The target was the SEC-C motif domain protein from an unclassified Anaeromyxobacter.

Target sequence: MSTPSKPSLDALLASFHAARKLPERIKIAMALVRTGARDDRILAALVRVFGELPVGGSALLATYGDVRAIPDLVRALESDDLLAKADCAICAAEQLSAIAHAIERLGGTLTDGQRARLDRIDREAARLWQPGPDAFPPETSARRPARREPRPGRNVPCPCGSGKKYKRCCALDADAAGQLH

Starting minibinder sequence: MYFERQKRKYEALVKKFENGDFKNEDDLYMLLSLAIRFNDEEGRKVIEKYFDENKEKTDSEEIQYLLELFRALR

Here is the predicted structure of the unmutated complex.
């Protein structure tokens, strides 16, 4: 079979909107970026993917390179949603870090307050996760997921990275979540 | 200094995986997330070696998507 023709932008966009599952949307979003086309509908598609997968979506937005994504990234950076939903402080810190990096790749500038908040969050997460020498206290892992299933089922369990099946992981007591602000 | 800490995390993780010292899927998630941003040759080799030797996919949908994104952005 010969190599299929490159799909048109309109065909990719139609497939994106018809996709019912997140893996399909992500794959099509990556194809949209690879076309090199400049189209407001691509930006809208990437913003939707960002809402579902903050690390991957912010990377796609930054790679696409449209500065009009910056307000959505800033809103997510300043929102408490990632911190409130995260099973662990390490996961939330990583998602916020990816968002901040995307803002700067797009030419945005973080305010001093945003940087101070991110630094506080990162330092707290660093105390829970120490990637340096093997001086880690593995048993202190309130940052370890409380749960590790052989079957993640339909919900992805959070081994400190999923953000879906969580709570009681690293930082999700109501008081602990409030203290992260 | 904030982004410098992220680079140091990445470099430490690359060494952990290169030496076989990784502990769990948390390390893999962090490695992929940082590798998407730094996208260097050494990290790429370490990640591809890991998935070649561990042909079992994780049931983590997010890790699978990050891997696909990492490969697509090269």
């Amino acid at each position: 079979m010969s190599t299929p023709s490159k799909p048109s932008l309109d065909a990719l966009l139609a497939s994106f909107h018809a996709a019912r599952k997140l893996p399909e949307r992500i794959k099509i979003a990556m194809a949209l970026v690879r076309t090199g086309a400049r189209d407001d509908r691509i930006l809208a598609a990437l913003v939707r993917v960002f809402g579902e997968l903050p690390v991957g979506g912010s990377a796609l937005l930054a790679t696409y390179g449209d500065v009009r994504a910056i307000p959505d990234l800033v809103r997510a950076l300043e929102s408490d949603d990632l911190l409130a939903k995260a099973d662990c402080a390490i996961c939330a810190a990583e998602q916020l870090s990816a968002i901040a990096h995307a803002i700067e790749r797009l030419g945005g500038t973080l305010t001093d307050g945003q940087r101070a908040r991110l630094d506080r969050i990162d330092r707290e997460a660093a105390r829970l996760w120490q990637p340096g020498p093997d001086a880690f206290p593995p048993e202190t892992s309130a940052r370890r997921p409380a749960r590790r299933e052989p079957r993640p089922g339909r919900n992805v369990p959070c081994p400190c990275g999923s953000g879906k099946k969580y709570k009681r992981c690293c930082a999700l007591d109501a008081d602990a979540a409030g203290q992260l602000h | 200094m904030y982004f410098e800490r992220q680079k140091r995390k990445y470099e430490a993780l690359v060494k952990k995986f290169e030496n076989g010292d990784f502990k769990n899927e948390d390390d893999l998630y962090m490695l992929l997330s940082l590798a998407i941003r730094f996208n260097d040759e050494e990290g790429r080799k370490v990640i591809e070696k890991y998935f070649d030797e561990n042909k079992e996919k994780t049931d983590s949908e997010e890790i699978q998507y990050l891997l696909e994104l990492f490969r697509a952005l090269r």

All structures and effects on binding were computed, not measured, and may be mistaken.

Trial 1 made the edits A12R and L13A in the binder's first helix, where A12 had no steady contact and L13 lay against target W129. Predicted binding was much stronger, and both edits were carried forward. R12 only grazed target P157 and A13 touched nothing consistently, so neither explained the gain directly. It may have come from a shift in pose, which brought binder Y29 onto target V55 and C91, although binder R5 lost its salt bridge to target D122.

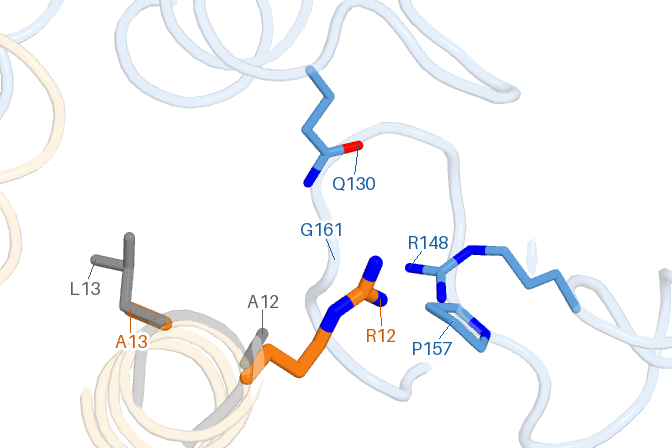
A12R and L13A near target Q130, R148, P157 and G161, with the old binder overlaid on the new pose, old side chains gray, new ones orange and target residues blue. Throughout, dashed lines are the polar contacts of just the one model drawn; the text goes by what most predictions agree on, which may be fewer bonds.

Trial 2 combined I36L in helix 2 with E62T in helix 4. I36 had brushed target V55 and A59, while E62 had rested on target L53. The calculation strongly disfavored the pair, and it was dropped. L36 settled against target A59, but T62 left L53, and binder D27 and Y29 lost hydrogen bonds to target W129 and Q95. The shorter threonine may have been unable to reach L53.

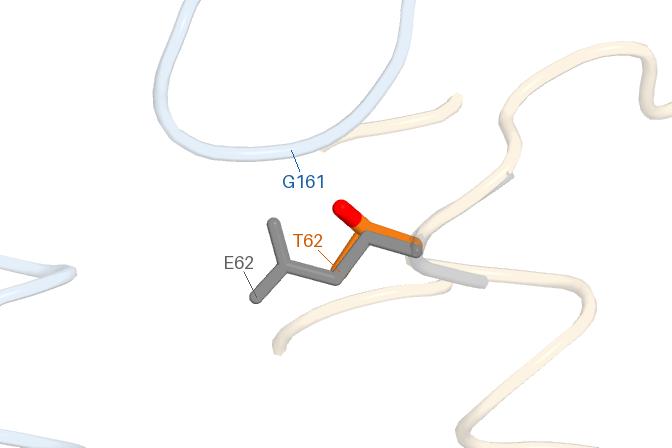
E62T near target G161, with the old binder overlaid on the new pose.

Trial 3 introduced A13L, K16M, I36L and A72G. Binder A13 had been free of steady contact, K16 had lain on target W129, and I36 had skimmed target V55 and A59. A72, in helix 4, had touched target M30 and hydrogen-bonded through the backbone to target R34. The variant was predicted to bind better and became the best design so far. L13 and M16 both met W129, L36 contacted A59, and G72 kept the backbone bond. Nonpolar side chains around the tryptophan ring plausibly helped, though no single edit could be credited.

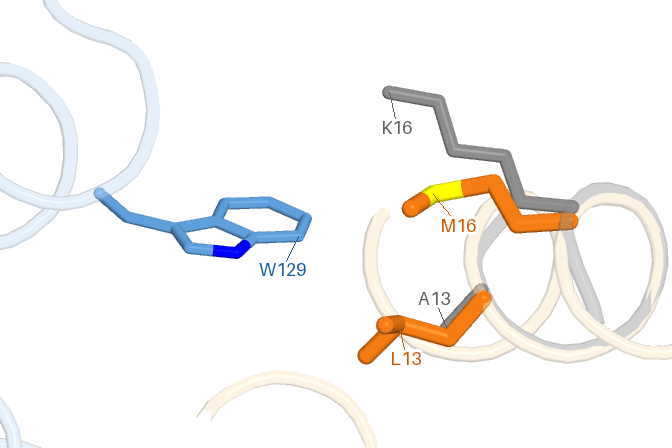
K16M and A13L beside target W129, with the old binder overlaid on the new pose.

Trial 4 paired L36I with N54D. L36 had sat against target A59, and N54 was in a binder loop without steady contact. These edits were expected to hurt greatly and were discarded. I36 hardly reached A59, D54 found no partner, and binder L69 lost target I26. Isoleucine branches closer to the backbone than leucine and may have fitted less well, but the added charge could also have mattered.

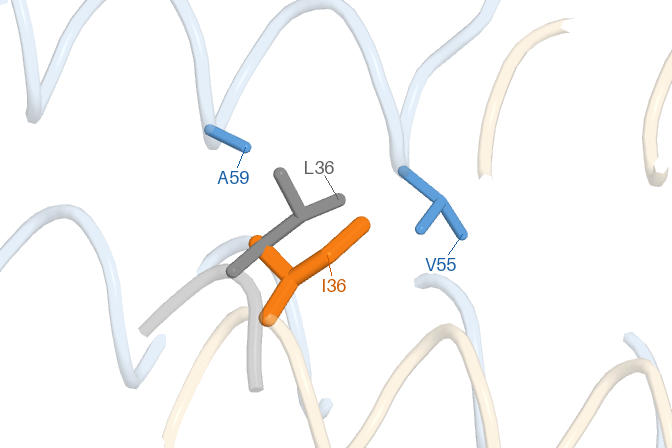
L36I beside target V55 and A59.

Trial 5 tested Y2F and G72A. Y2, at the start of helix 1, had nestled against target S97, L118, D119 and D122, and G72 had made the backbone bond to target R34. Predicted binding was much weaker, so neither was kept. A72 preserved that bond, but F2 lost D119, and binder F3 and L36 slipped off target L110 and A59. The tyrosine hydroxyl may have suited its partly acidic surroundings, or the added methyl at position 72 may have displaced helix 4.

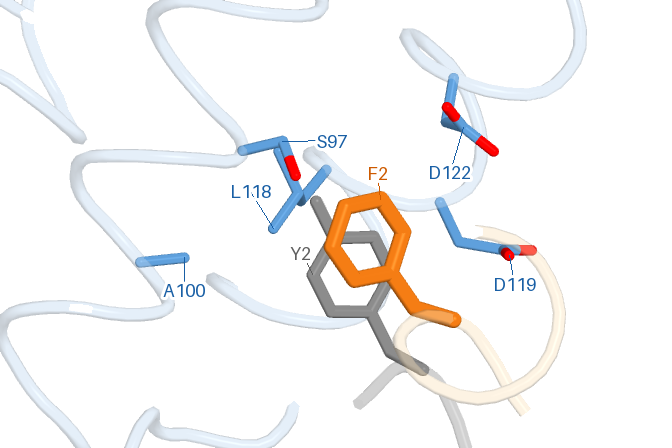
Y2F among target S97, A100, L118, D119 and D122.

In trial 6 the edits were M1I and R12G. Binder M1 had no lasting contact, and R12 had only grazed target W129 and Q130. Predicted binding was essentially unchanged, and the best design so far stood. I1 remained unengaged and G12 brushed target F136, suggesting that the arginine was by then contributing little directly.

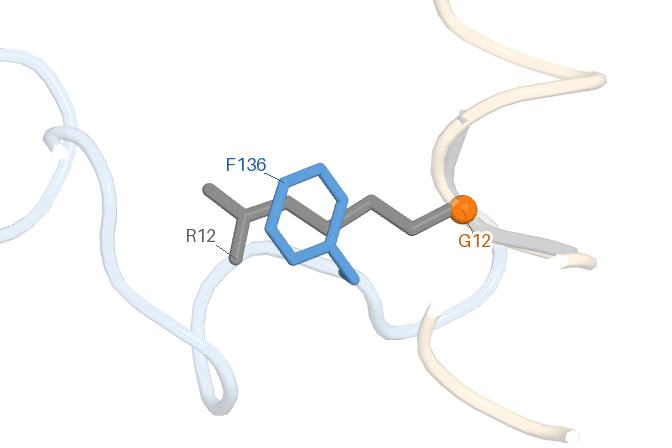
R12G near target F136, with the old binder overlaid on the new pose.

Trial 7 brought together L36M, F38Y, Y50R and E61V. In helix 2, L36 had contacted target A59 and F38 had skimmed target H101; Y50 in helix 3 and E61 in helix 4 had no steady partners. The variant was predicted to bind far worse and was set aside. It took a different pose, with Y38 against H101, M36 just reaching target R105, and R50 and V61 still unengaged. Losing the leucine's fit may have contributed, as may changes within the binder's own fold.

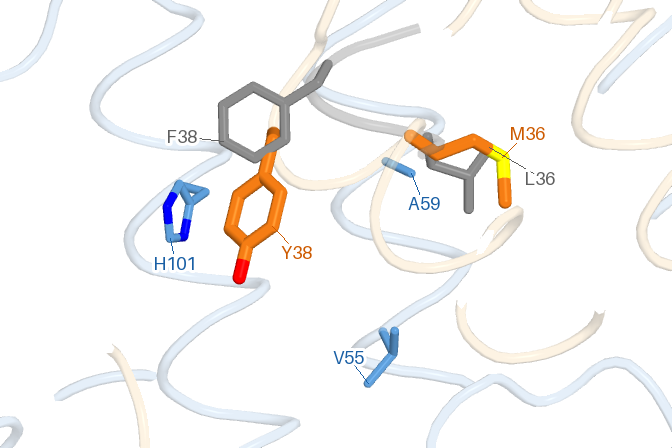
L36M and F38Y near target V55, A59 and H101.

Trial 8 made R5K, K9H, R12Q and E68L. Binder R5 had formed salt bridges with target D119 and D122, and K9 with target E94 and D122. K9 had also rested on target W129, which R12 grazed. E68, in helix 4, had touched target M30 and paired with target K27. The calculation disfavored this set, which was not retained. K5 had no steady contact, H9 and Q12 only brushed W129, and L68 lay against target P23, I26 and K27. The lost salt bridges were a likely cause: lysine offers less reach than arginine, and histidine is mostly uncharged.

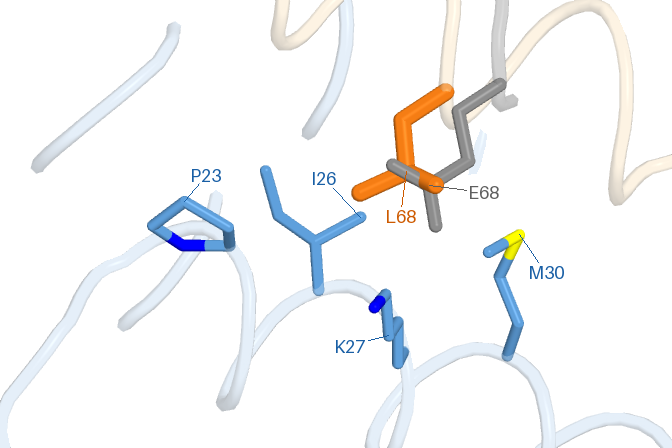
E68L among target P23, I26, K27 and M30.

Trial 9 applied Y2H, R37N, Y65I and L69R. Binder Y2 had occupied its site by target L118, while R37 had bonded to target E94 and S97 and lain along A98 and H101. In helix 4, Y65 had covered target L22, P23, I26 and L53, and L69 had met target I26, M30, G56 and L60. The edits were expected to hurt severely and were rejected. No reliable pose emerged, so new contacts could not be read. Placing a charged arginine on the nonpolar patch beneath position 69 was one plausible cause.

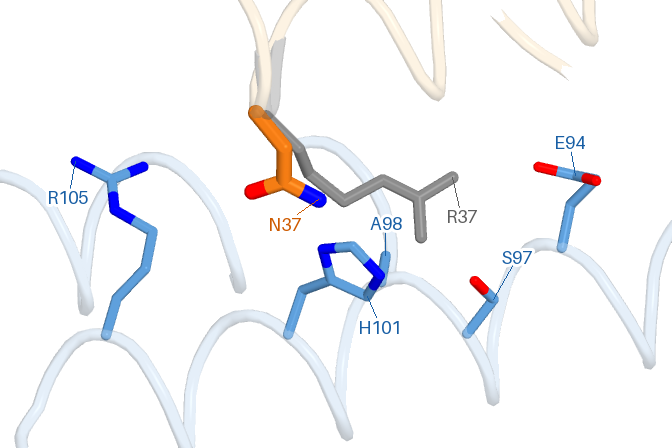
R37N near target E94, S97, A98, H101 and R105, with the variant overlaid on the earlier pose.

Trial 10 comprised F22A, Y29V, E62T and L73R. Binder F22, in a loop, had touched target P150, and Y29 had leaned on target C91, E94 and R168. E62 had met target L53, and L73, just past helix 4, had covered target M30, A59 and L60. Predicted binding was far weaker, and the edits were abandoned. The complex could not be modelled with confidence, perhaps because aromatic surface was removed while a charge was introduced at a nonpolar site.

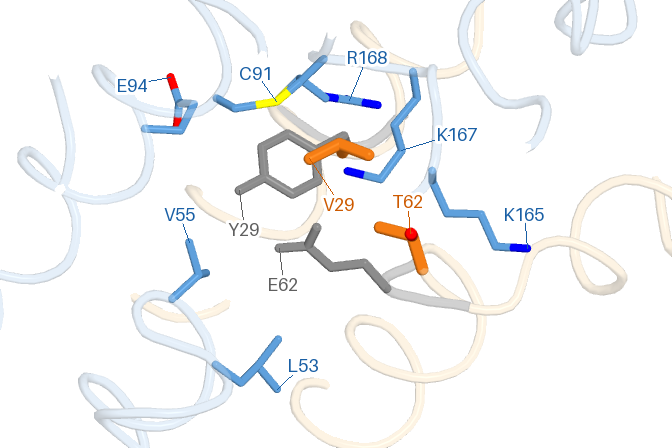
Y29V and E62T near target L53, V55, C91, E94 and R168, with the variant overlaid on the earlier pose.

Trial 11 tried D26T and L73F. D26, in helix 2, had lightly touched target I90, and L73 had lain on target M30, A59 and L60. The calculation had no clear preference, and the best design so far was retained. T26 made closer contact with I90, while F73 kept A59 and L60 but lost M30. Position 73 apparently tolerated another nonpolar side chain, unless the two effects cancelled.

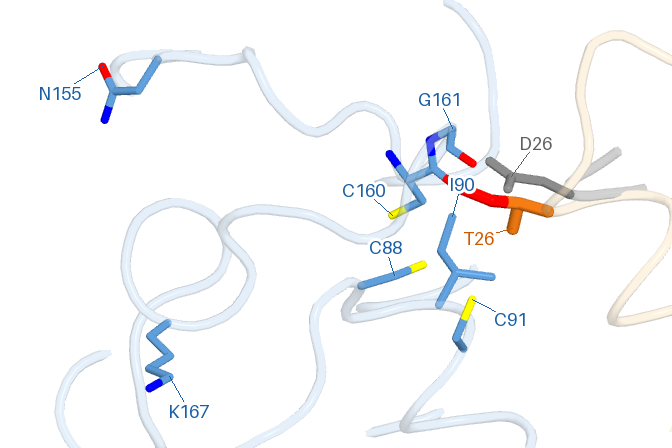
D26T near target C88, I90 and C91.

Trial 12 involved F3L, E62L, Y65F and L73Y. F3, in helix 1, had fitted among target A100, H101, E104 and L110. Binder E62 had touched target L53, Y65 the patch around target P23, and L73 target M30, A59 and L60. This combination was strongly disfavored by the calculation and went no further. L3 lost steady contact, L62 stayed on L53, F65 moved toward target M30 and L60, and Y73 reached target A59 and R105. Removing the ring at position 3 may have loosened helix 1, since binder K9 also lost its salt bridge to target D122.

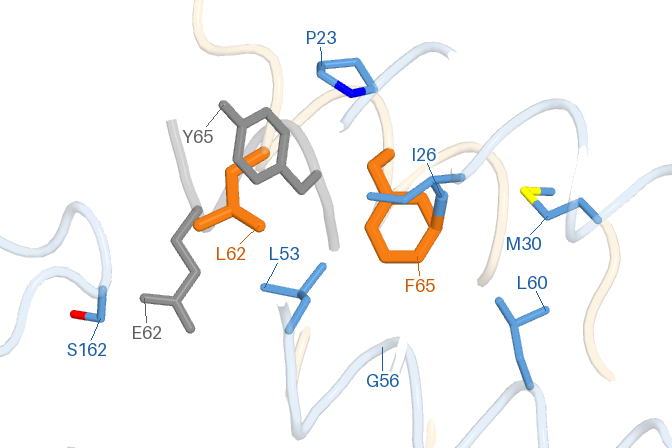
Y65F and E62L near target P23, I26, M30, L53, G56 and L60.

Trial 13 joined Y29K to I63A. Y29 had rested on target C91, E94 and R168, whereas I63, in helix 4, had no steady target contact. The variant was predicted to bind worse and was not adopted. Neither new residue engaged the target. A flexible lysine probably could not replace the ring's broad surface, although shrinking I63 might also have disturbed the binder's fold.

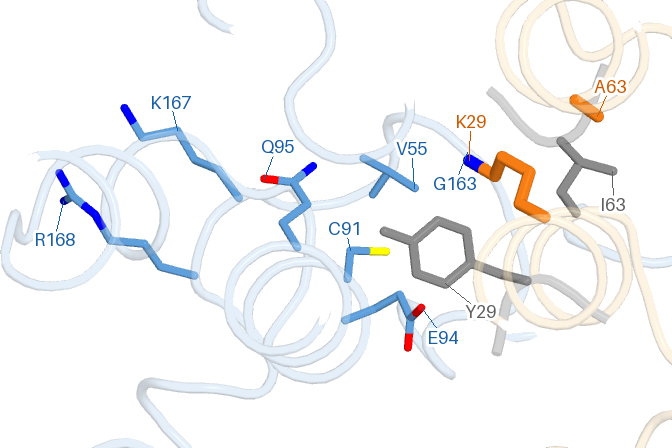
Y29K and I63A, with target V55, C91, E94, Q95 and R168 drawn.

Trial 14 made R37L and E61I. Binder R37 had formed a salt bridge to target E94 and hydrogen bonds to target S97 while lying along A98 and H101; E61 had no steady partner. The pair was expected to hurt considerably and was dropped. L37 kept only the contacts with A98 and H101, I61 made none, and binder Q6 and S33 lost hydrogen bonds to target D122 and E94. A bulky nonpolar group may have suited this polar stretch poorly.

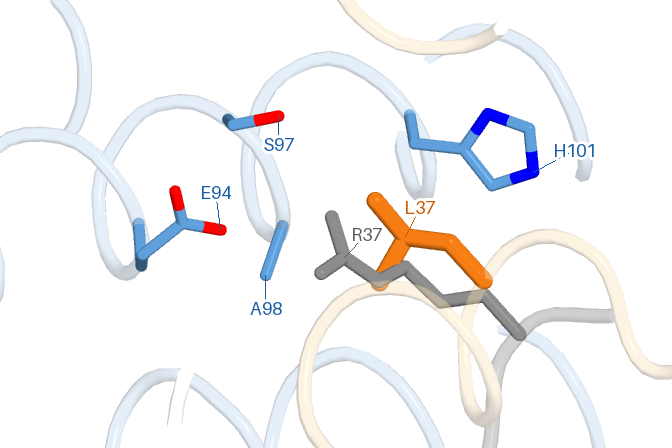
R37L beside target E94, S97, A98 and H101.

Trial 15 tested Y2R and F22Y. Y2 had lain against target S97, L118, D119 and D122, and F22 against target P150. The variant was predicted to bind about as well, and it did not replace the best design so far. R2 formed a salt bridge with target E104, Y22 grazed target A135, and binder F3 lost target A100, E104 and L110. The new charge pair may have offset the lost packing.

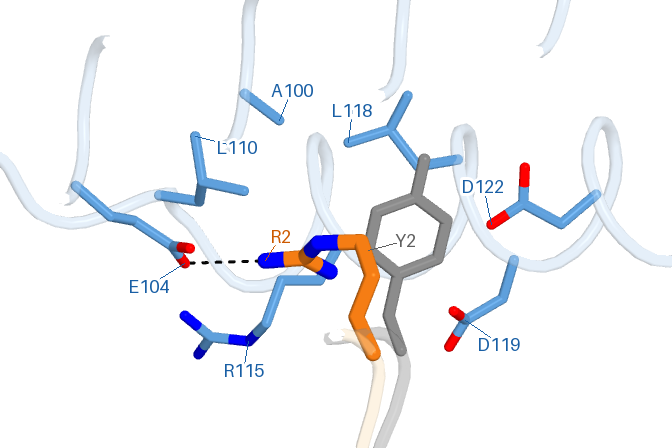
Y2R near target A100, E104, L110, L118, D119 and D122.

Trial 16 placed L28V and L34K in helix 2, where L28 had no steady target contact and L34 had brushed target E94. Predicted binding hardly moved, and neither edit was kept. V28 stayed unengaged and K34 formed a salt bridge to E94, but binder R37 lost its hydrogen bond to the backbone of target S97, and binder E68 its salt bridge to target K27. Gains and losses seemed to balance.

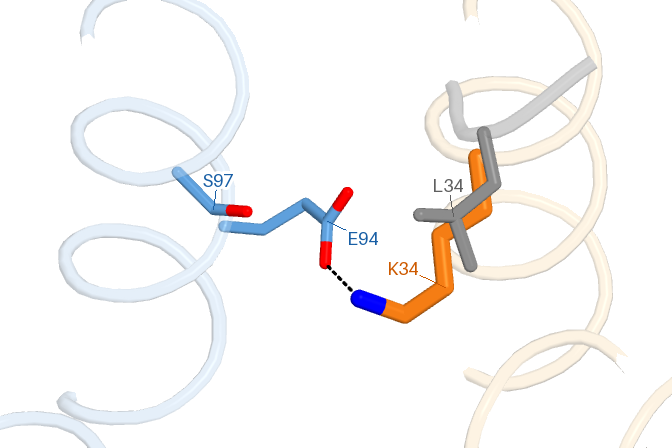
L34K beside target E94 and S97.

Trial 17 combined R37S with E61K. R37 had bonded to target E94 and S97 and touched A98 and H101, while E61 had no steady contact. The calculation favored the variant, which became the best design so far. S37 touched only H101, and K61 had no partner. In the shifted pose, binder Y2 hydrogen-bonded to the backbone of target S97, Q6 met target H101, and L66 met target L53. A small polar serine may have allowed a fit that leucine did not, or the charge reversal at position 61 may have helped. Either way, the arginine's bonds appeared dispensable.

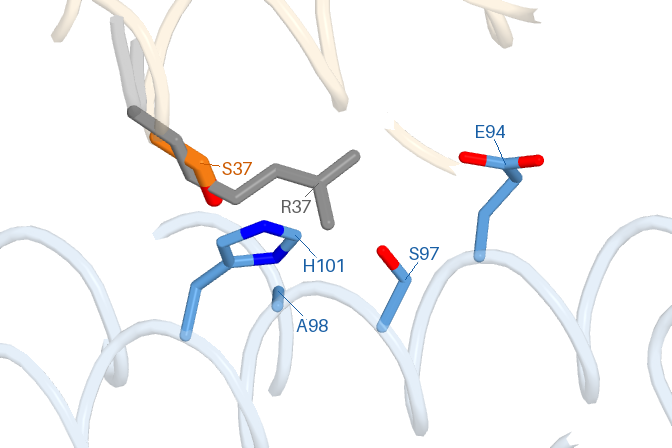
R37S beside target E94, S97, A98 and H101.

Trial 18 made D26I and E68M. Binder D26 had by then formed a salt bridge with target R147, and E68 had paired with target K27 and touched target M30. The edits were expected neither to help nor to hurt, and were not carried forward. I26 lay on target I90, and M68 on target P23, I26 and K27, so nonpolar contact apparently compensated for the lost charge pairs.

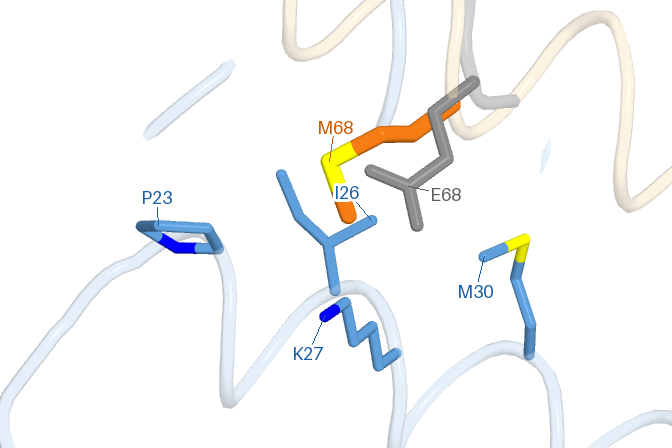
E68M among target P23, I26, K27 and M30.

The best design overall came from trial 17 and carried A12R, K16M, I36L, R37S, E61K and A72G. Its predicted binding was much stronger than that of the starting design, and its interface was modelled with confidence.

Final sequence: MYFERQKRKYERLVKMFENGDFKNEDDLYMLLSLALSFNDEEGRKVIEKYFDENKEKTDSKEIQYLLELFRGLR

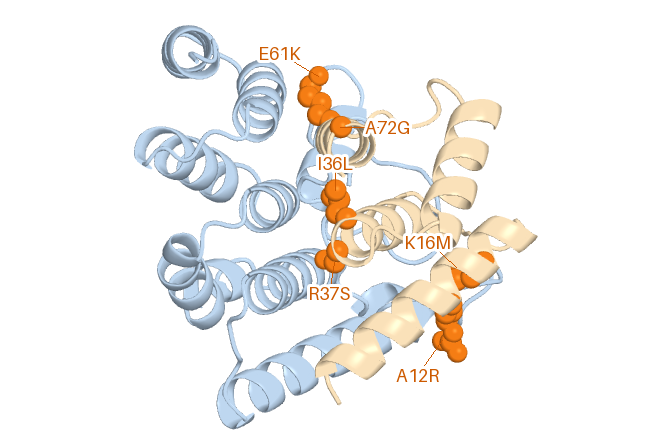
The final complex, with the target pale blue, the binder pale orange and side chains that differ from the start as orange spheres.

The predictions favored a binder that matched both the charged and the nonpolar parts of this target, although edits came in groups and individual preferences remained inferences. On binder helix 1, they favored R5 and K9 facing the target's acidic E94, D119 and D122, and nonpolar L13 and M16 around target W129. Binder Y2 and F3 sat near target L118 and L110, with arginine a tolerated alternative at position 2. On helix 2, the preferred residues were an aromatic Y29 over target C91, leucine at position 36 against target A59, and a small serine at position 37 by target H101, the last tested only together with K61. At the binder's far end, Y65, L69 and L73 covered the nonpolar surface running from target L22 and I26 to M30 and L60, alongside E62 on target L53 and G72 by target R34.

The calculation disfavored variants that removed the ring at binder position 3 or 29, disrupted the charge pairs at 5 and 9, shortened 62 to threonine, replaced leucine at 36, or put arginine at 69 or 73. Positions 12, 26, 34 and 68 appeared more tolerant, and an added salt bridge or nonpolar contact brought no predicted gain when it merely displaced another.